# An antibody Fv against an anti-sigma factor antagonist

A methionine stands on one helix of this anti-sigma factor antagonist from Eubacteriales, offering a flexible, nonpolar side chain to an approaching antibody. Every structure and binding effect described here was computed, not measured.

Target sequence: MECEYQIKGTTLRIFLPQELDHHVSARLREEADLMVETHFIRTIIFDFSGTDWMDSSGIGVILGRYKNMKLSGGHVYAVHLNERMKKIFAMSGMEHLMEEE

Starting Fv: VH: QVQLQQSGAELARPGASVKLSCKASGYDFDLYWTQWLKQRPGQGLEWIGAILPFIDLTKFTQKFKDKATLTADKSSTTAYMQLSSLASEDSAVYYCARISFLADEKDYWGQGTTLTVSS VL: QAVVTQESALTTSPGETVTLTCRSSTGAIDDLQFTNWVQEKPDHLFTGLIGGDLGRFPGVPARFSGSLIGDKAALIITGAQTEDEAIYFCALPLGTHLVFGGGTKLTVL

Co-folded model of the target and the binder:
């Protein structure tokens, strides 16, 4: 269960696995931060098309990347959320990150 | 460790205003809702509202929309609630909380601030 | 305005199983609703018991469980103990608001 990464220009798209748990979140933090630094990423897109489950560590890693990108003038979006993920986003204050594609 | 430390007891007269504080530590305060609740003696909990400091978003139960003002100081990681036009029904214990909706992380509650409004 | 309704009081005995319920005026509580359960003990001591995913918070005794029964959320205490005498609140995110029930006072005799 690993994230897949796609870089196009200054956009980093992250395809999240079925479960965004503590282990995935720890690797995601390290790998995404490295890519942002080395590829001068200005936009992160979290793609939930394969994701059915998330815990508080998943919330934390998304919020942390959002804060860092926002402070540097960048953007964070989340796409392809199912209904359960949308409710978690709303309750966690991440509703404004949701976008439709 | 997560902590929410609330300001001390307040005594106020009718018609006055009071500002209660909730100092957060042990987490990234700006990115989480700080909830505010009211509990009158012998009563249940009433949700007043919440603030999400990073984007300055507030929400309130309609009853409290004109009674309470929620603010936050990001640098001191402190949430504030100002209560205006105080009346006897505002006498209560007020709590701040960070409520988790996922069980892998627990709720965190302040110790409460007692407000007494007396003539 | 949405209303969350709980039993006002329940009495049980040590060793008995007791079920506390939580009902929403907006409709059935189902597996897409995130119902939290909180215990209040004397001196305003609040302890989260059950998260909205129906999981037990860390450190909460195994006798506490969250469930959905019919249209309601439920807190089940299997083998009640005298220290479980407390007030129990449920809370639901309904629309843009968080709505608390009135609380159930549980007496253990």

Numbering is sequential along each chain. Binder residues carry VH or VL, and the others belong to the target.

At the start, VH F101, VL F34 and VL P93 surrounded that methionine, M91. VH D28 and VH D30 formed salt bridges with K67, and VH D104 hydrogen-bonded to S56.

## 1. VH I55F and VL D31E

These replacements likely gave a better binder than the starting design. In CDR-H2, VH I55 had reached only H96, whereas phenylalanine spread across L63, Y66, G93, H96 and L97, a largely nonpolar patch suited to a flat ring. VL E31 gained a backbone hydrogen bond to R84, and VH W33 bonded to the M91 backbone. The ring plausibly helped, though it was not tested alone. Both replacements were kept.

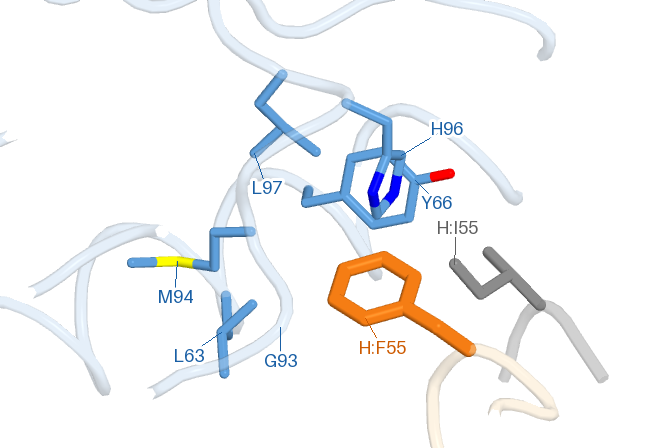
VH I55F beside target L63, Y66, H96 and L97, with the old side chain gray, the new one orange and target residues blue. Throughout, dashed lines are the polar contacts of just the one model drawn; the text goes by what most predictions agree on, which may be fewer bonds.

## 2. VL D53A and VL P93Q

With these in place, predicted binding stayed level. VL D53 had only grazed R84, so alanine gave up little, and glutamine lay against M91 as proline had. Neither was retained.

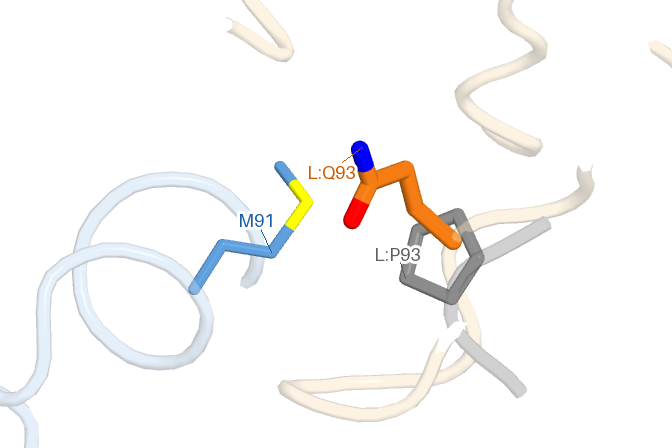
VL P93Q beside target M91.

## 3. VH F54W and VH E105R

With this pair, the modelled association seemed to deteriorate sharply. Tryptophan left L63 and extended to K70 and L71, while neighbouring VH F55 lost G93, suggesting that the larger ring displaced the loop. Arginine lacked the hydrogen bond VH E105 had made to S56. Either could have been costly.

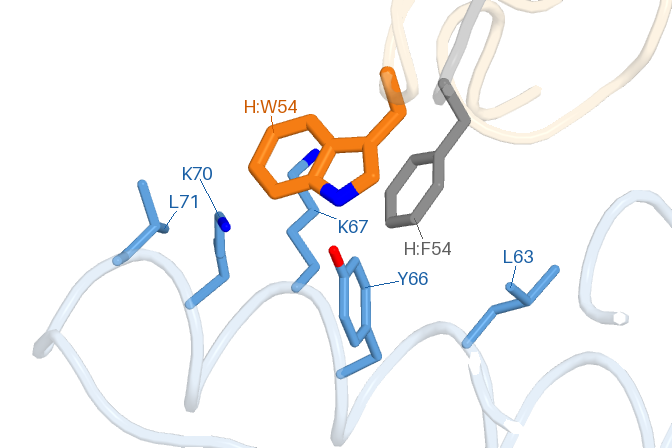
VH F54W among target L63, Y66, K67, K70 and L71.

## 4. VH E105F and VL F34L

For this variant, predicted binding probably deteriorated greatly. The replacements removed a polar partner for S56 and an aromatic ring lying over R84, I88 and M91. No reliable complex emerged, so the new contacts are unknown.

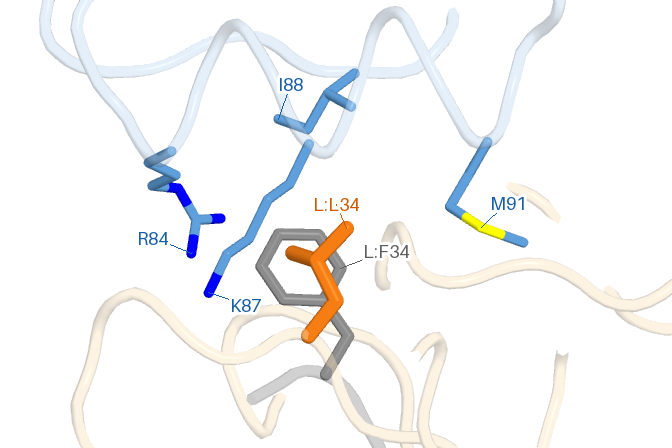
VL F34L with target R84, K87, I88 and M91.

## 5. VH F54V and VL P93W

This pair likely made a better binder than the best design so far. Valine kept Y66 but gave up the ring's contacts with L63 and K67, and VH D30 gained a salt bridge to K67. In CDR-L3, tryptophan offered M91 an aromatic face, a common partner for methionine sulfur. Less crowding, better cover of M91, or both could explain the gain. Both were carried forward.

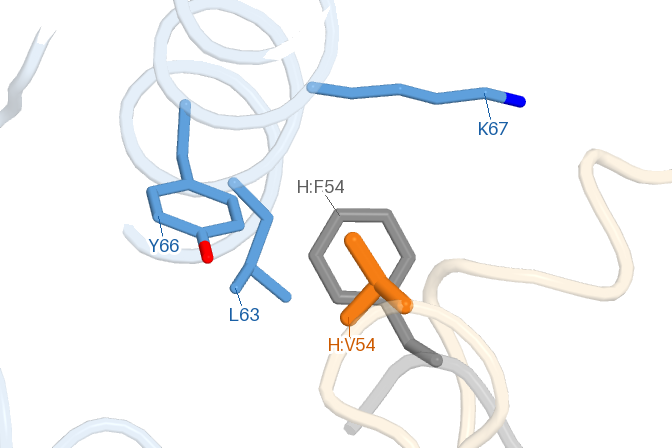
VH F54V with target L63, Y66 and K67.

## 6. VH W33T and VL F34Y

With these replacements, computed binding held steady. Threonine lost the tryptophan's hydrogen bond to the M91 backbone and its contacts with S92 and G93. Tyrosine kept M91 and added K87, perhaps compensating. Neither was adopted.

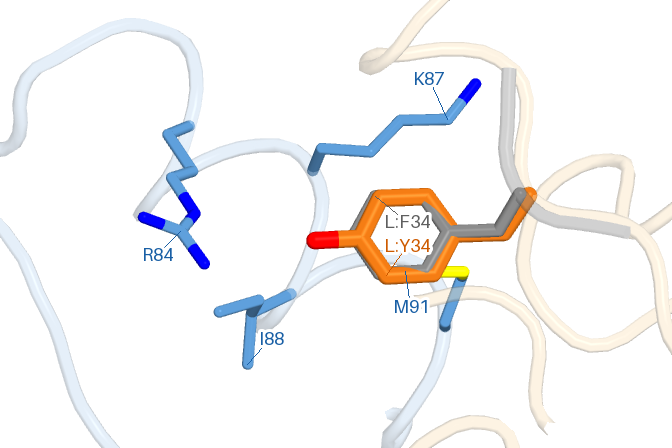
VL F34Y with target R84, K87, I88 and M91.

## 7. VH V54A, VH D56G and VH L57F

The predicted association seemed to hold with these CDR-H2 replacements. Alanine touched K67 instead of Y66, VH position 56 stayed clear of the target, and VH F57 reached H96. That added contact may have offset losing the VH D28 salt bridge and the VH W33 hydrogen bond. The variant was set aside.

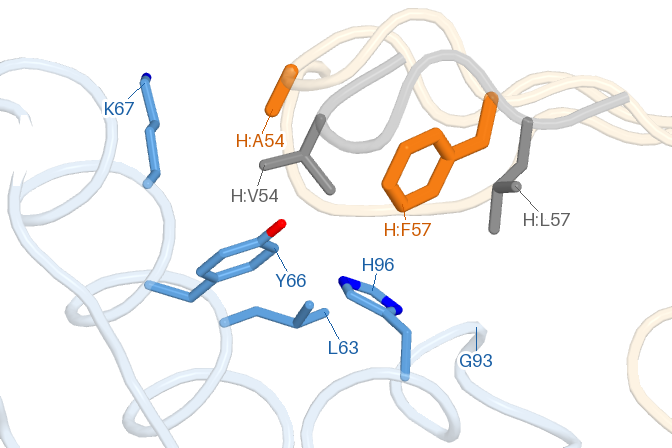
VH V54A and VH L57F with target Y66, K67, G93 and H96.

## 8. VH D28M, VH F55M and VL W93L

For this variant, modelled binding probably persisted unchanged. VH M28 gave up the salt bridge to K67, and VH M55 covered only Y66, M94 and H96. VL L93 still met M91. A new salt bridge from VH D56 to K70 may have balanced the losses, but nothing was kept.

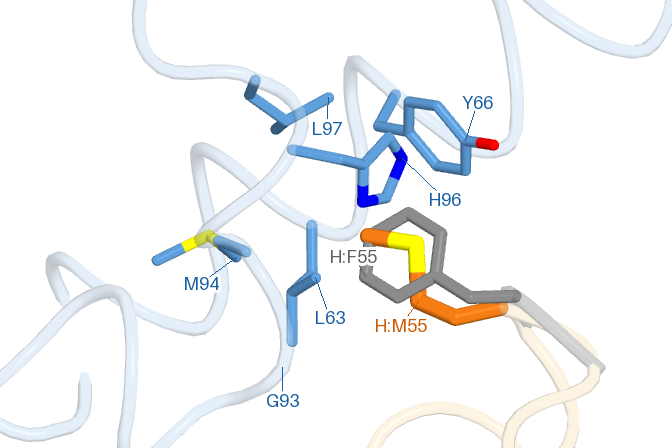
VH F55M with target L63, Y66, M94 and H96.

## 9. VH W33Y and VH D104L

These likely produced a far poorer binder than the best design so far. Tyrosine retained S92 and G93 but lost the bond to the M91 backbone. In CDR-H3, leucine lay against D55 and S57, removing a like-charge clash with D55 but also the hydrogen bonds to the S56 side chain and backbone. Since variant 6 tolerated losing VH W33, the aspartate's bonds are the likelier loss.

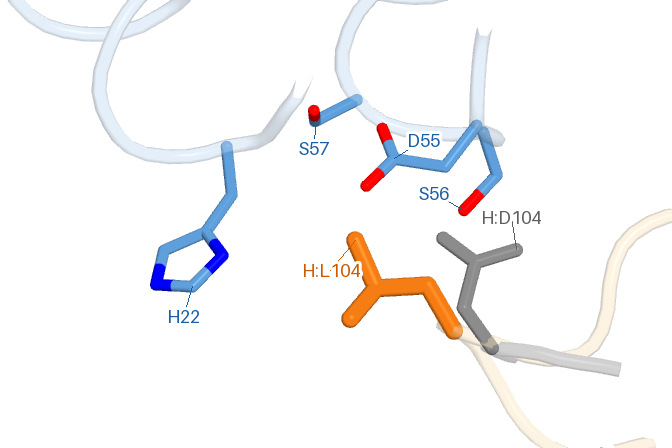
VH D104L with target D55, S56 and S57.

## 10. VH F55R, VH F101V and VH L102Y

With these in place, predicted binding fell steeply. Arginine brought charge to the position facing L63 and L97, valine shortened the side chain that had spanned I59, I88, M91 and S92, and tyrosine added bulk near D55. Without a dependable model of the complex, the cause remained open.

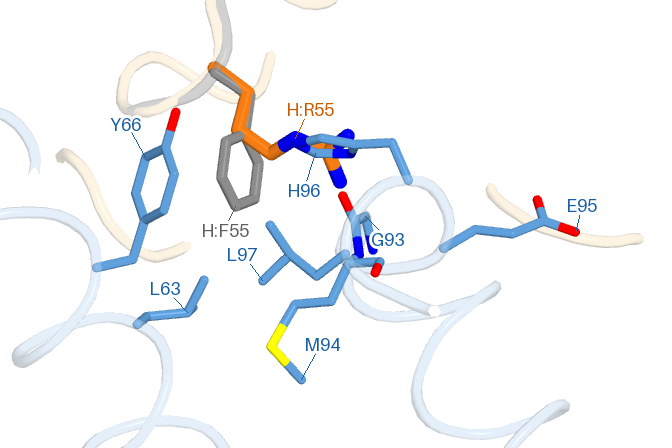
VH F55R, laid onto the earlier design's pose, with target L63, Y66, H96 and L97.

## 11. VH W33T, VH V54Y and VH F55M

Here the computed association seemed to weaken greatly. Threonine again made no lasting contact, and methionine missed L63 and L97. Tyrosine left Y66 for L63 and hydrogen-bonded to the S92 backbone. VH W33T and VH F55M had each appeared in level variants, so suspicion falls on the tyrosine or the combined losses.

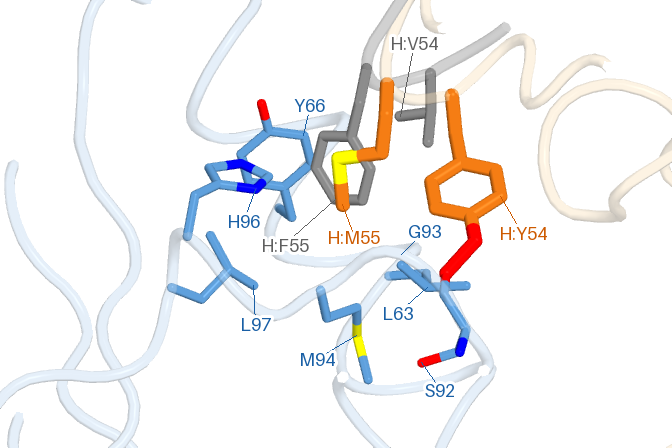
VH F55M and VH V54Y with target L63, Y66, S92 and M94.

## 12. VH F55W and VL T96W

For this variant, predicted binding probably deteriorated severely. VH W55 kept the phenylalanine's partners and added a hydrogen bond to Y66. VL T96 had rested on M91, whereas its replacement merely brushed A90. These contacts hardly explain so large a drop.

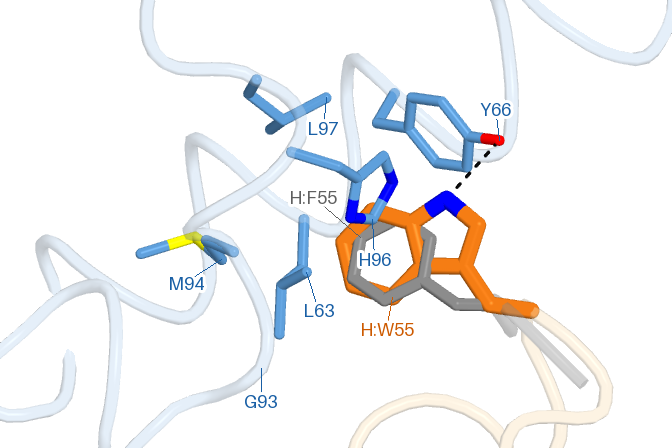
VH F55W with target L63, Y66, H96 and L97.

## 13. VH F55L and VH F101V

This pair likely left the binder on par with the best design so far. Leucine retained only L63 and Y66, and valine only M91. VH V54 gained K67 and a backbone hydrogen bond to K70, possibly making up the difference. Neither replacement was kept.

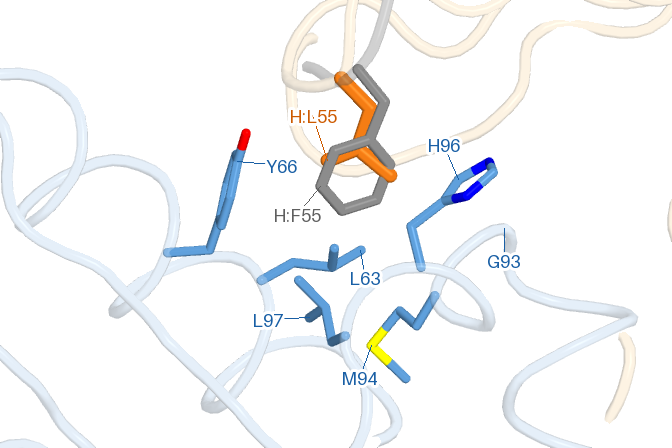
VH F55L with target L63, Y66, M94 and L97.

## 14. VH W33L, VH V54F and VL T96I

With these in place, modelled binding fell. Leucine lost the hydrogen bond to M91, and isoleucine moved from M91 to G93. The restored phenylalanine contacted Y66 and K67, while the VH D30 salt bridge disappeared, mirroring variant 5. New contacts with target W53 suggested a shifted pose.

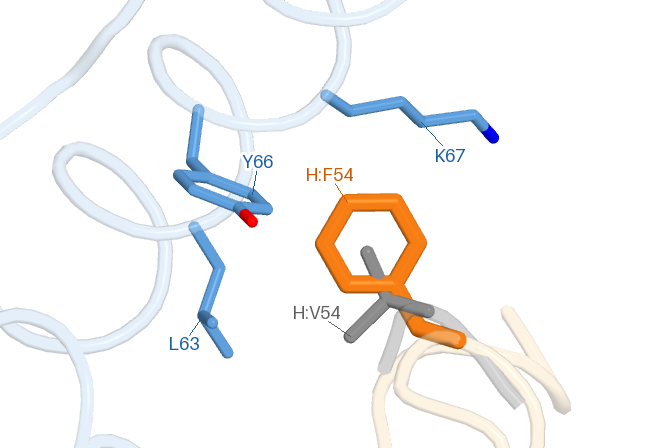
VH V54F with target L63, Y66 and K67.

## 15. VH V54Q, VH F55Y and VH L102Q

With these replacements, the predicted association seemed to deteriorate drastically. Each added polarity where a nonpolar side chain had met the target, at Y66, the L63/L97 patch and D55 respectively. Burying those groups may have been costly, but no trustworthy pose was available to judge.

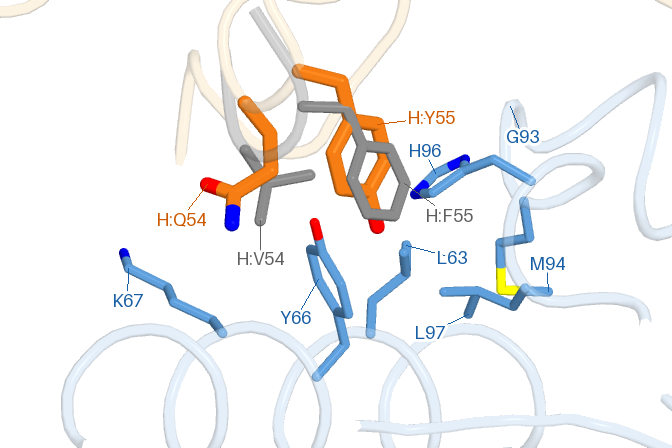
VH F55Y and VH V54Q with target L63, Y66, K67 and L97.

## 16. VH F101L, VL E31D and VL T96A

For this variant, predicted binding probably improved. Leucine kept I88 and M91 while releasing I59 and S92, and alanine only skimmed A90 and M91. VL D31, the original residue, made a backbone hydrogen bond to R84, which VL E31 had by then only grazed. Smaller side chains may have let M91 settle more comfortably, though none was tested alone. All were kept.

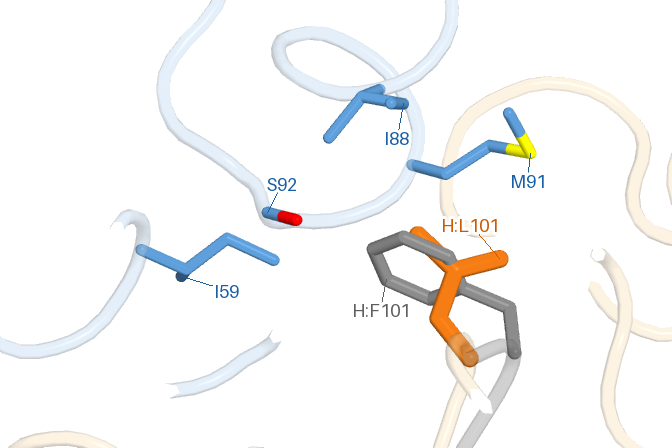
VH F101L with target I59, I88, M91 and S92.

## 17. VH L31H and VH F55L

These likely gave a much poorer binder than the best design so far. In CDR-H1, histidine kept L63 but lost K67, and the VH D28 salt bridge vanished. VH L55 missed M94, H96 and L97. Because VH F55L had been tolerated in variant 13, the polar histidine is the stronger suspect, although the backgrounds differed.

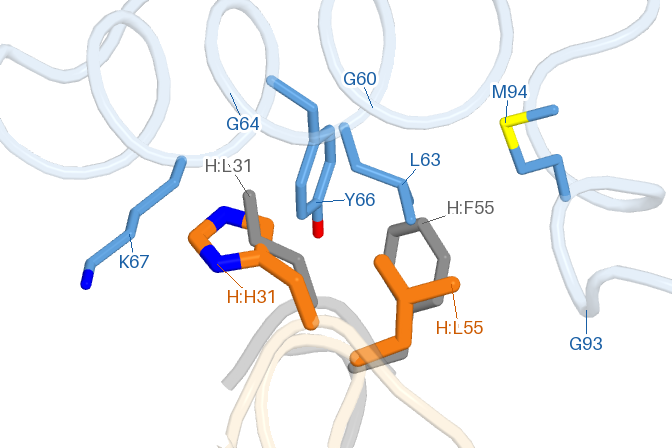
VH F55L and VH L31H with target L63, Y66, K67 and M94.

## What this target wants

Variant 16 was the best overall, with a confidently modelled interface and far better predicted binding than the start. It carried VH F54V, VH I55F, VH F101L, VL P93W and VL T96A.

Final Fv: VH: QVQLQQSGAELARPGASVKLSCKASGYDFDLYWTQWLKQRPGQGLEWIGAILPVFDLTKFTQKFKDKATLTADKSSTTAYMQLSSLASEDSAVYYCARISLLADEKDYWGQGTTLTVSS VL: QAVVTQESALTTSPGETVTLTCRSSTGAIDDLQFTNWVQEKPDHLFTGLIGGDLGRFPGVPARFSGSLIGDKAALIITGAQTEDEAIYFCALWLGAHLVFGGGTKLTVL

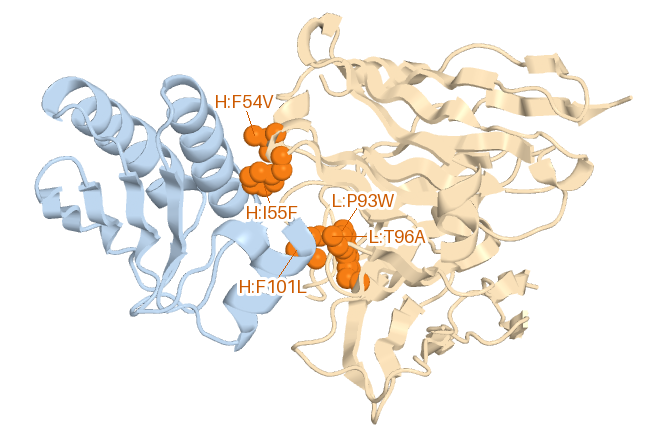
The whole final complex, with the target pale blue, the binder pale orange and side chains that differ from the start as orange spheres.

The predictions favor a nonpolar enclosure for M91, built from VH L101, VL F34 and VL W93, with a small residue at VL 96. They favor phenylalanine at VH 55 over the patch running from L63 and Y66 to L97, flanked by a small VH 54 and leucine at VH 31. Methionine or leucine at VH 55 was tolerated only in some combinations.

At the edges, the models favor aspartates at VH 28 and VH 30 facing K67, and VH D104 bonding to S56 despite nearby D55. VH W33 supplied a hydrogen bond to the M91 backbone, though it was not indispensable.

They argue against bulky rings at VH 54 or VL 96, polar residues at VH 31, VH 55 or VH 102, and removing the acids near S56. These cautions remain inferences, because every variant combined replacements.